A tyrosine on one of the target's loops is the landmark of this site. Its ring offers a surface to pack against, while its hydroxyl and backbone offer hydrogen bonds. The target is a putative bacterial signal-transduction protein containing cAMP-binding and CBS domains, possibly represented here by just one domain, and the binder is an 86-residue minibinder.

Target sequence: MQVRQVMTNDPVCCTPDTNLRDVAAMMVEYDCGSVPVVENYDNMRAVGVVTDRDITVRTVAAGKNPLECCAQDAMTDTVVSISPEADLMDAIRLMEETKVRRLPVTSANGAVVGMVAQADVIRNVDNEDAGLVVREVSRPTDGPNEVNQDVRHDS

Starting binder: ETERVLRRVRQYNRFPGRDLDEFIRSQGGEITRDDRHNYETVKIFRKQLERVLETERDPERRRELREMIDDFEEFERAYEERERRQ

Backbone model:
Amino acid sequence: MQVRQVMTNDPVCCTPDTNLRDVAAMMVEYDCGSVPVVENYDNMRAVGVVTDRDITVRTVAAGKNPLECCAQDAMTDTVVSISPEADLMDAIRLMEETKVRRLPVTSANGAVVGMVAQADVIRNVDNEDAGLVVREVSRPTDGPNEVNQDVRHDS
Amino acid sequence: ETERVLRRVRQYNRFPGRDLDEFIRSQGGEITRDDRHNYETVKIFRKQLERVLETERDPERRRELREMIDDFEEFERAYEERERRQ
């Protein structure tokens, strides 16, 4: 199963000049915590991602008024993205390696064509595999933390 | 294709900083950074709407596309005229 089969098509995007108020409004309206940044709406080339954490950390915590900032001021320029032709397991591995829960899906020329969330990938891998998602918590930490208690119930 | 372009334009039209009608009505204020961003974005969307209109056959869809194009052209003309004066 390919990423294109489970991704959200045509996600809301912004440009580097988009005011952060508008970026935050996108997050509210579309119930998301990250918005891809494209060079412009003509080529849709991915140039970054802005998260709600980015806005907090890079504007509010830095003593700046986010209403006076643009996406470029808060975005992460290093775009981690995945191909629509990629396998779902590749998506899971990339999300875990980069510690993100959503990835922009980009075409061969770098244009944003989709957005894929970890929950959607895991749900479809579980259905396809028919296997159980059972996690064994590795010590040295907290056996009770991320074990079977609260994980994946939304999947 | 028509639905994809319309969805993207409608998403853009909902942003609080994108009040094109207020820009047109204000008739004399300074051009802000948001105004410049809107102008460049609107030009791109107008071209996309025009391209889709060339192949759209549904009369209601064609009407919607033409209305959006006309609204964007009005904003573009207002912006260009104000830019010329500044």
């Amino acid at each position: 199963m390919q990423v294109r089969q489970v991704m959200t098509n045509d996600p809301v995007c912004c440009t580097p000049d988009t005011n952060l108020r508008d970026v935050a409004a996108m997050m509210v309206e579309y119930d998301c915590g990250s918005v891809p940044v494209v060079e412009n709406y003509d080529n849709m080339r991915a140039v970054g991602v802005v998260t709600d954490r980015d806005i907090t950390v890079r504007t509010v915590a830095a003593g700046k008024n986010p209403l006076e900032c643009c996406a470029q001021d808060a975005m992460t320029d290093t775009v981690v993205s995945i191909s629509p032709e990629a396998d779902l397991m590749d998506a899971i591995r990339l999300m875990e390696e980069t510690k993100v829960r959503r990835l922009p899906v980009t075409s061969a020329n770098g244009a944003v064509v989709g957005m894929v969330a970890q929950a959607d990938v895991i749900r479809n891998v579980d259905n396809e595999d028919a296997g159980l998602v059972v996690r064994e918590v590795s010590r040295p930490t907290d056996g009770p933390n991320e074990v079977n208690q609260d994980v994946r119930h939304d999947s | 294709e028509t639905e994809r372009v319309l969805r993207r334009v409608r998403q853009y039209n909902r942003f609080p900083g994108r009040d094109l009608d207020e820009f047109i009505r204000s008739q004399g204020g300074e051009i802000t950074r948001d105004d410049r961003h809107n102008y460049e974005t609107v030009k791109i969307f107008r071209k996309q709407l025009e391209r889709v209109l060339e192949t759209e056959r549904d009369p209601e869809r064609r009407r919607e596309l033409r209305e959006m194009i006309d609204d964007f052209e009005e904003f573009e003309r207002a912006y260009e005229e104000r830019e010329r004066r500044q």

All the structures and binding effects that follow are computed, not measured.

The landmark is target Tyr41. At the start, the binder's second helix lies against it with Thr41, Ile44, Phe45 and Gln48. The first helix runs from the target's Asp10 and Val12 to a helical stretch bearing Asp22, Met26, Glu29 and Tyr30. Each variant makes one or two swaps in the incumbent, the best binder so far, and is compared with it.

With R33I, the binder appears to bind the target about as tightly in the prediction. Arg33, on the second helix, only grazes target Cys70, and isoleucine finds no lasting partner, so there seems little to lose here. The incumbent stays.

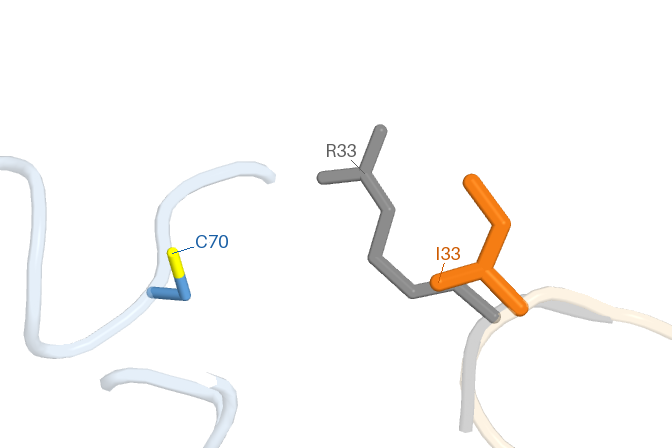
R33I near target Cys70, with the old side chain in gray, the new one in orange and target residues in blue. In every panel, a dashed line is a polar contact in that particular model; only those that persist from model to model count as bonds in the text.

Against the incumbent, the I44K and F45L variant loses on predicted affinity. Binder Ile44 rests on target Tyr41 and Asp42, and Phe45 on the same tyrosine. The variant cannot be placed with confidence, so its contacts are unknown. Adding a charge and removing a ring could each disturb this packing.

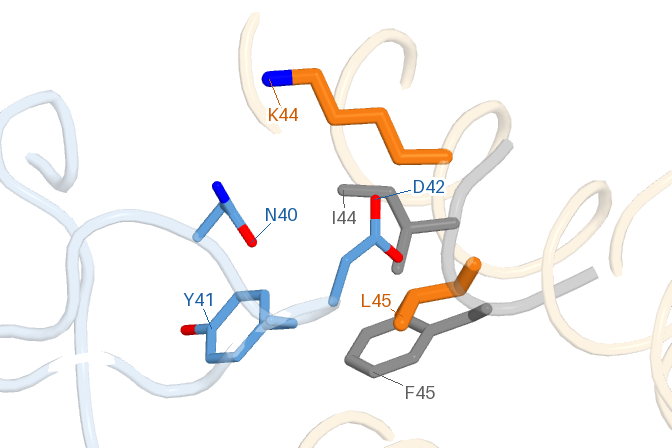
I44K and F45L beside target Asn40, Tyr41 and Asp42.

When R4W and D34A are introduced, the modelled complex is essentially no different in strength. On the first helix, tryptophan trades Arg4's salt bridge to target Asp10 for a hydrogen bond and also reaches target Met44. On the second, alanine gives up a faint touch on target Asn19. Binder Arg8 gains a hydrogen bond to the backbone of target Pro11, while binder Gln11 leaves target Tyr30. Gains and losses may cancel, and neither swap is kept.

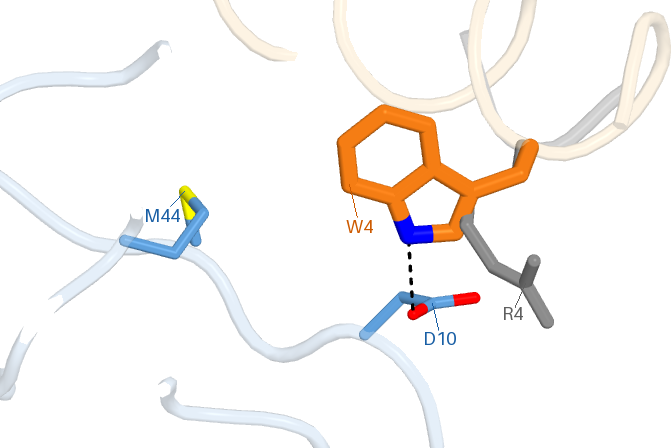
R4W with target Asp10 and Met44.

With R8M and Y12F, the binder is predicted to bind less tightly. Both positions lie on the first helix, where Arg8 brushes target Tyr41 and Met44, and Tyr12 brushes target Tyr41. Such light contacts do not explain the loss, and the variant has no reliable pose to inspect.

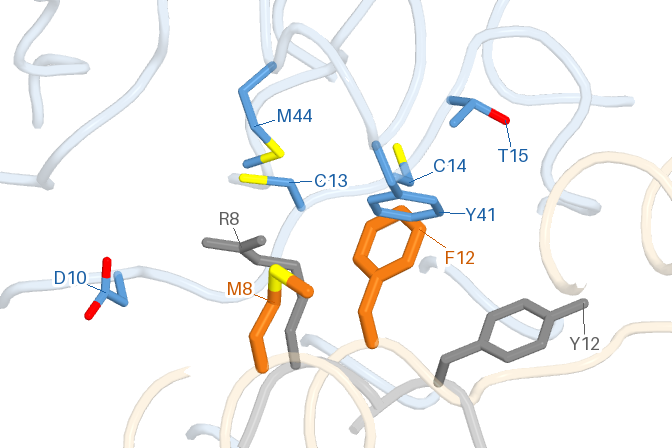
R8M and Y12F laid onto the earlier pose, near target Asp10, Tyr41 and Met44.

Against the incumbent, the F15W and I44V variant ties on predicted affinity. The larger ring at binder position 15 keeps target Met26 but exchanges Asp22 for Tyr41. Valine preserves Ile44's packing on target Tyr41 and Asp42, suggesting that a smaller branched hydrocarbon can serve. Binder His37 also gains contact with target Thr18, and binder Arg51 a salt bridge to target Asp42, yet the incumbent stands.

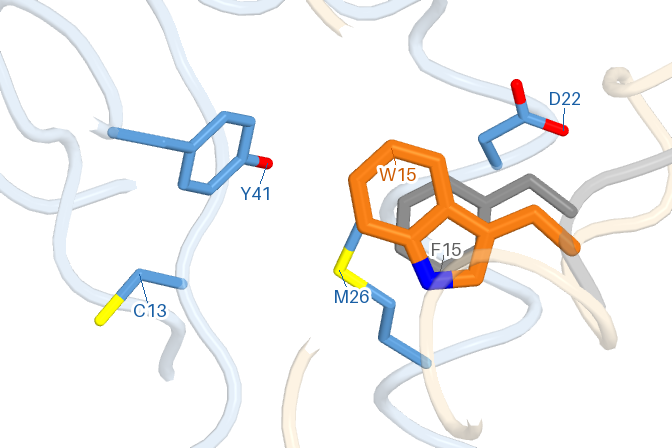
F15W among target Cys13, Asp22, Met26 and Tyr41.

When T41N is introduced, the predicted complex is tighter. Asparagine packs on target Tyr41, as threonine does. The new contacts appear elsewhere: binder Arg18 hydrogen-bonds to that tyrosine, and binder Asp34 to target Asn19. The swap may therefore work by letting the helices settle differently. This variant becomes the incumbent.

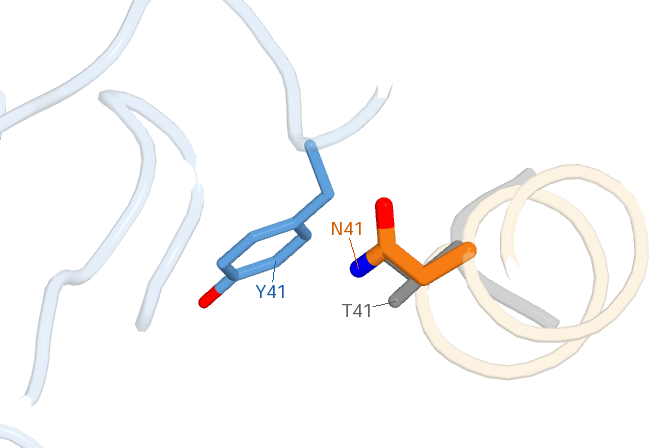
T41N beside target Tyr41.

With N41D, the binder is expected to hold the target less tightly. Aspartate still lies against target Tyr41, but binder Asp34 loses its hydrogen bond to target Asn19. The two side chains have nearly the same shape, so a likely cause is the negative charge, brought to a surface that already carries Asp17 and Asp42. Asn41 stays in the binder.

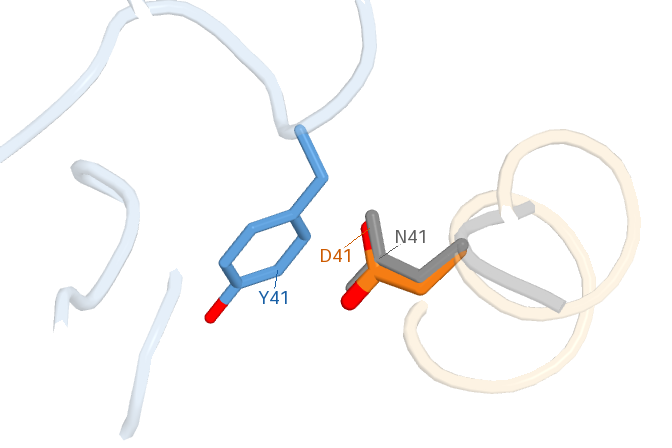
N41D beside target Tyr41.

Against the incumbent, the F45Y variant loses heavily on predicted affinity. Phe45 packs on target Tyr41, and adding just a hydroxyl leaves no dependable pose. Perhaps the hydroxyl lacks room, or would be buried without a partner. Even a conservative swap can be costly.

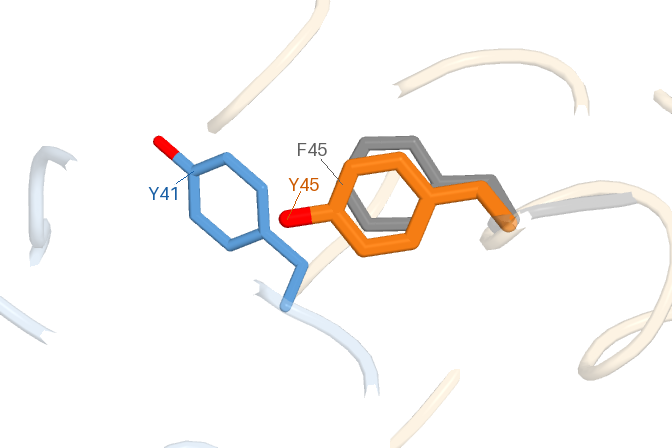
F45Y laid onto the earlier pose, beside target Tyr41.

When Q11H and D19H are introduced, the computed complex is tighter. Binder Gln11 in the incumbent simply rests on target Val12. Histidine keeps that contact, packs on target Tyr30, and hydrogen-bonds to both Tyr30 and the backbone of target Asp10, as suits a ring that can donate and accept. Binder His19 bonds to target Asp22, where aspartate has no steady contact and would bring a like charge.

There are costs: binder Phe15 and Gly17 lose their contacts with target Asp22, and binder Arg18 its bond to target Tyr41. The credit cannot be divided between the histidines, and both are carried forward.

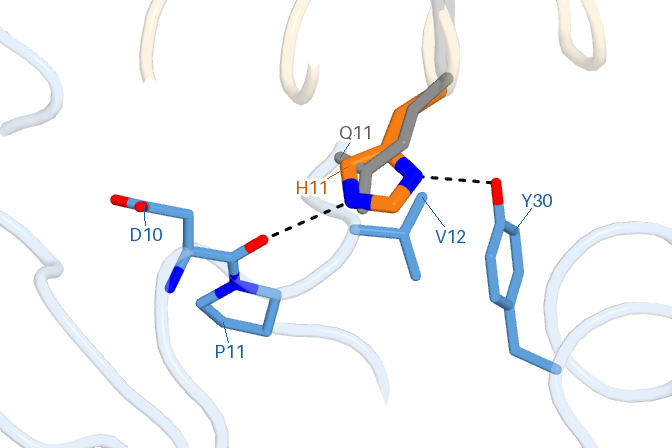
Q11H with target Asp10, Pro11, Val12 and Tyr30.

With D34M and Q48N, the binder appears, by prediction, to bind far less tightly. Methionine cannot reproduce Asp34's hydrogen bond to target Asn19. Asparagine, one carbon shorter than Gln48, loses the bond to the backbone of target Tyr41 and only skims that residue and Asp42. The second helix thus loses a polar anchor toward each end, and either loss could matter.

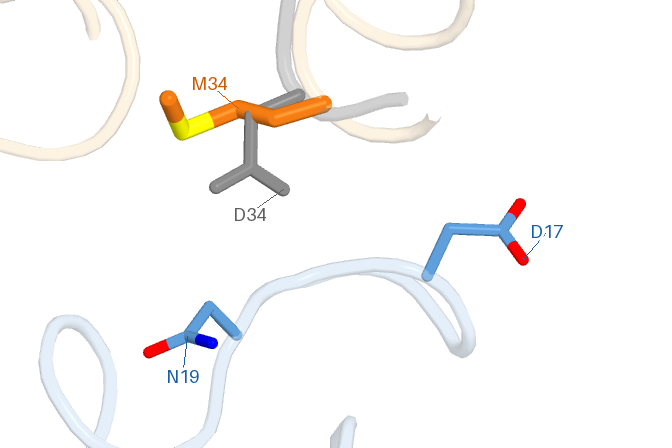
D34M near target Asp17 and Asn19.

Against the incumbent, the D34L and I44F variant falls far behind on predicted affinity. No trustworthy pose emerges. Leucine cannot hydrogen-bond to target Asn19, and phenylalanine may be too bulky for Ile44's place against target Tyr41 and Asp42. Alanine at binder position 34 is tolerated earlier, but in a design that has not yet formed the Asn19 bond.

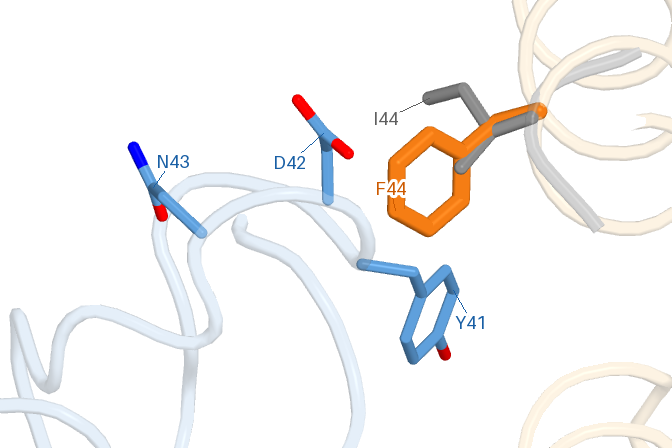
I44F laid onto the earlier pose, beside target Tyr41, Asp42 and Asn43.

When R14K and H37N are introduced, the modelled complex is tighter. In the incumbent, Arg14 hydrogen-bonds to target Tyr30; lysine instead lies against target Glu29 and forms a salt bridge. On the second helix, His37 packs on target Asp17, whereas asparagine donates a hydrogen bond to its backbone. Either new pairing could supply the gain, and both swaps join the incumbent.

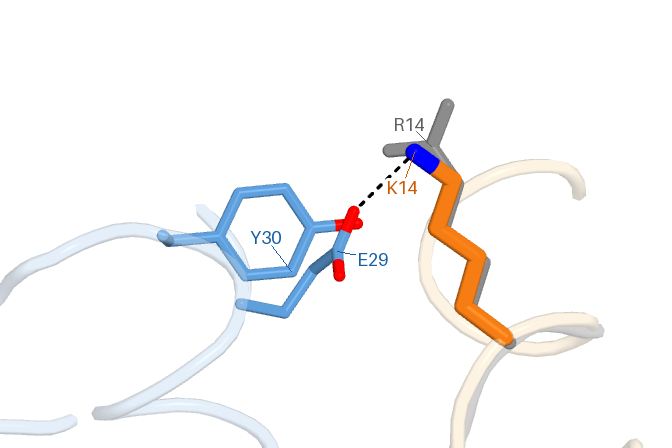
R14K with target Glu29 and Tyr30.

With Y12F and F45N, the binder is predicted to bind much less tightly. Binder Tyr12 now packs on target Tyr41, as does Phe45, so both swaps alter that ring's surroundings. The pose is too uncertain to read. Replacing a hydrophobic ring with a small amide is the more drastic change, though the lost hydroxyl may also count.

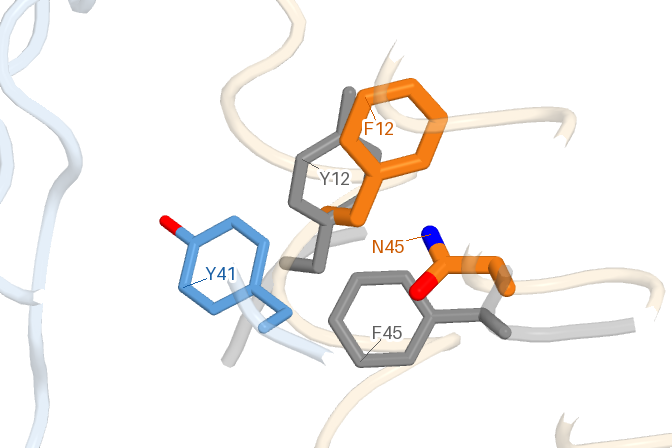
F45N and Y12F around target Tyr41.

Against the incumbent, the R4K and Y12M variant loses on computed affinity. Lysine touches target Asp10 without arginine's salt bridge, and methionine fails to keep Tyr12's contact with target Tyr41. Binder His11 and Asn37 also lose their bonds to the target backbone, although Asn37 now packs on target Asp17. Changes on both helices suggest that the whole binder shifts.

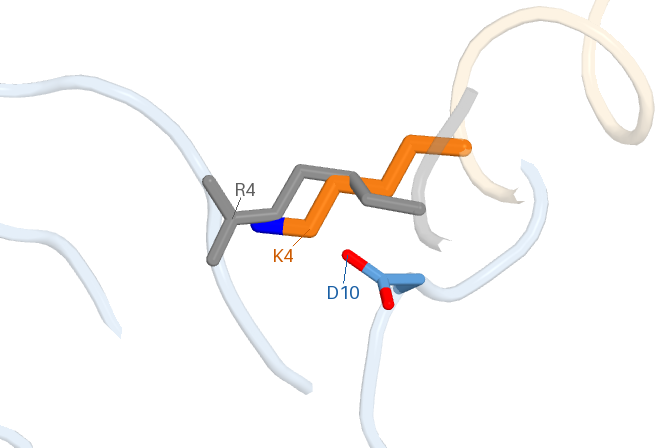
R4K beside target Asp10.

When N37K and N41Y are introduced, the predicted complex is much weaker. Lysine lies against target Asp17 but lacks asparagine's backbone bond. The binder's new tyrosine packs on the target's Tyr41 and Thr15 and hydrogen-bonds to target Thr15 and Asp17, while binder Tyr12 loses its hold on target Tyr41. The large ring may be crowding the site, so its new bonds need not mean a better fit.

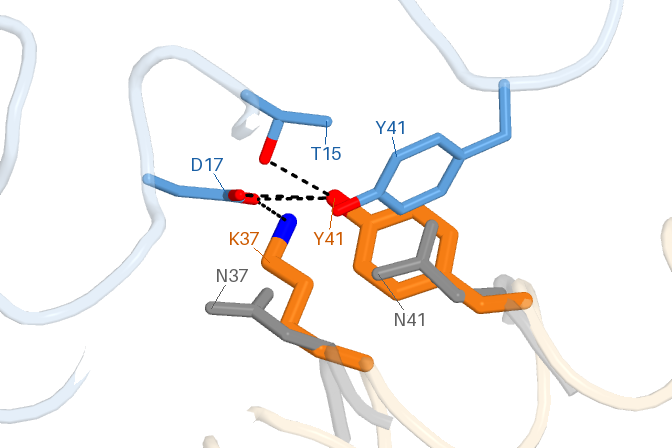
N41Y and N37K with target Thr15, Asp17 and Tyr41.

With R4M and Y12I, the binder is expected to bind far less tightly. Methionine touches target Asp10 but has no charge to pair with it, isoleucine makes no steady contact, and binder His11 again loses its bond to the Asp10 backbone. Since tryptophan at binder position 4 also forgoes the salt bridge in a variant that ties, suspicion falls more on losing Tyr12, though no variant tests that alone.

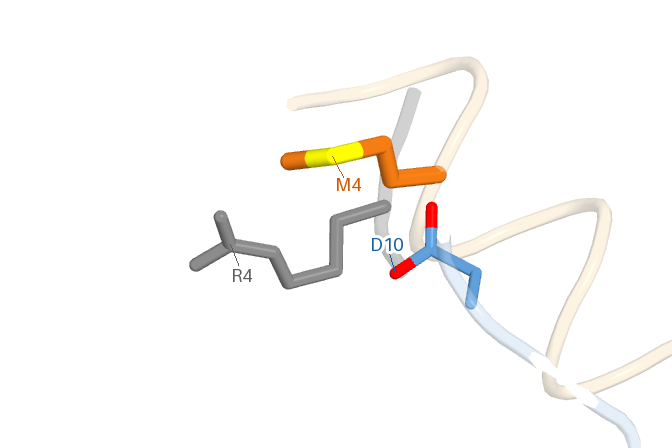
R4M beside target Asp10.

Against the incumbent, the R8M and V42A variant wins on predicted affinity. By now Arg8 forms a salt bridge with target Asp10 and packs on target Met44; methionine gives up the bridge and packs on both. An unfavorable approach between binder Arg18 and target Arg21 also disappears. Binder position 42 has no steady target contact as valine or alanine, so any effect there is presumably indirect. Both swaps are kept. The earlier loss with R8M may reflect its partner, Y12F, or the different background.

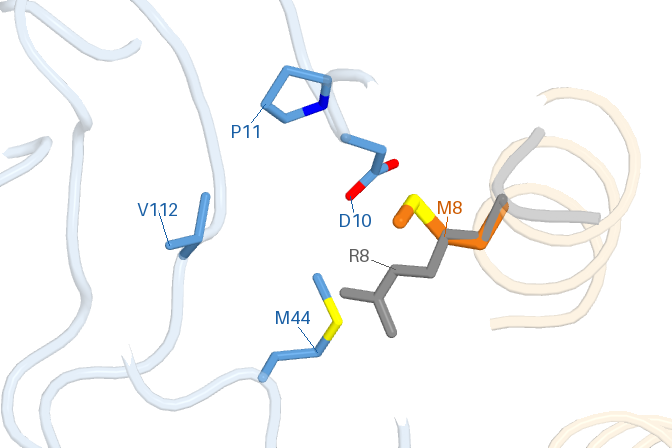
R8M among target Asp10, Pro11, Met44 and Val112.

When F45I and Q48D are introduced, the computed complex is far weaker. No confident placement is found. Isoleucine removes the flat ring that meets target Tyr41, and aspartate, shorter and charged, cannot donate a hydrogen bond to that residue's backbone as Gln48's amide can. Both swaps are dropped.

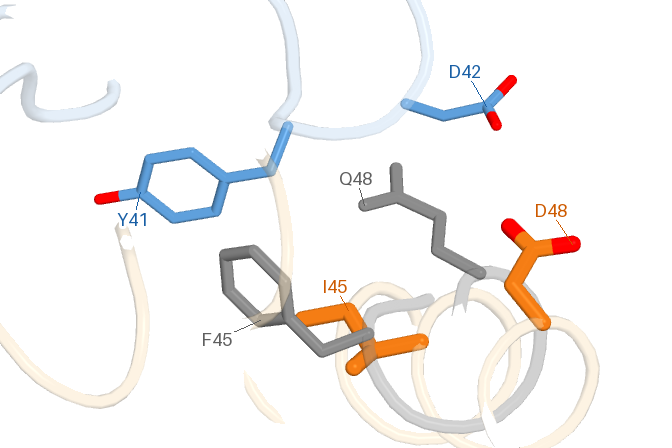
Q48D and F45I beside target Tyr41 and Asp42.

The best design overall is therefore the one carrying R8M, Q11H, R14K, D19H, H37N, T41N and V42A. It is predicted to bind far more tightly than the starting binder, and its interface is modelled with confidence.

Final binder: ETERVLRMVRHYNKFPGRHLDEFIRSQGGEITRDDRNNYENAKIFRKQLERVLETERDPERRRELREMIDDFEEFERAYEERERRQ

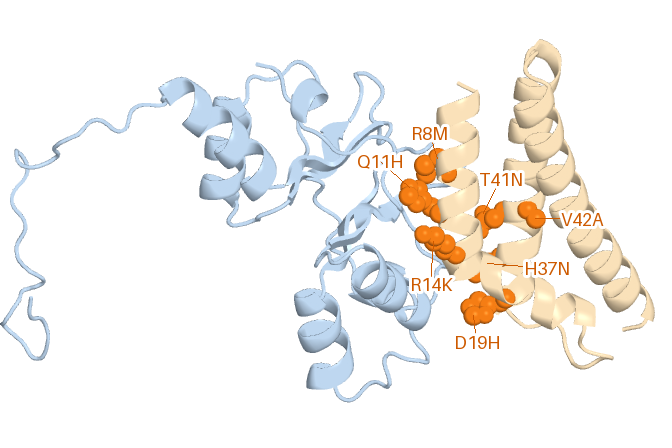
The whole final complex, with the target in pale blue, the binder in pale orange and side chains that differ from the start as orange spheres.

The predictions favor a binder that surrounds target Tyr41 closely, with tyrosine at binder position 12, a neutral asparagine at 41, a branched hydrocarbon at 44, phenylalanine at 45, and a glutamine at 48 that reaches the target backbone. The evidence is most direct at 41 and 45, where swaps are tested alone. Further along the second helix, they favor short polar side chains, with Asp34 bonding to target Asn19 and Asn37 to the backbone of target Asp17.

On the first helix, the favored arrangement sets Arg4, Arg7 and Met8 against target Asp10, with Arg7 supplying the salt bridge and Met8 also covering target Met44. Binder His11 links the target's Asp10 backbone to its Tyr30, binder Phe15 and Pro16 pack on target Met26, and binder Lys14 and His19 meet the target's acidic Glu29 and Asp22.

The predictions argue against replacing the binder's Phe45, even with tyrosine, or putting a negative charge at its position 41. Less directly, since these swaps come in pairs, they discourage replacing Tyr12, shortening Gln48, adding bulk at 41 or 44, placing lysine at 37 or 44, and trading a hydrogen-bonded Asp34 for a hydrophobic side chain.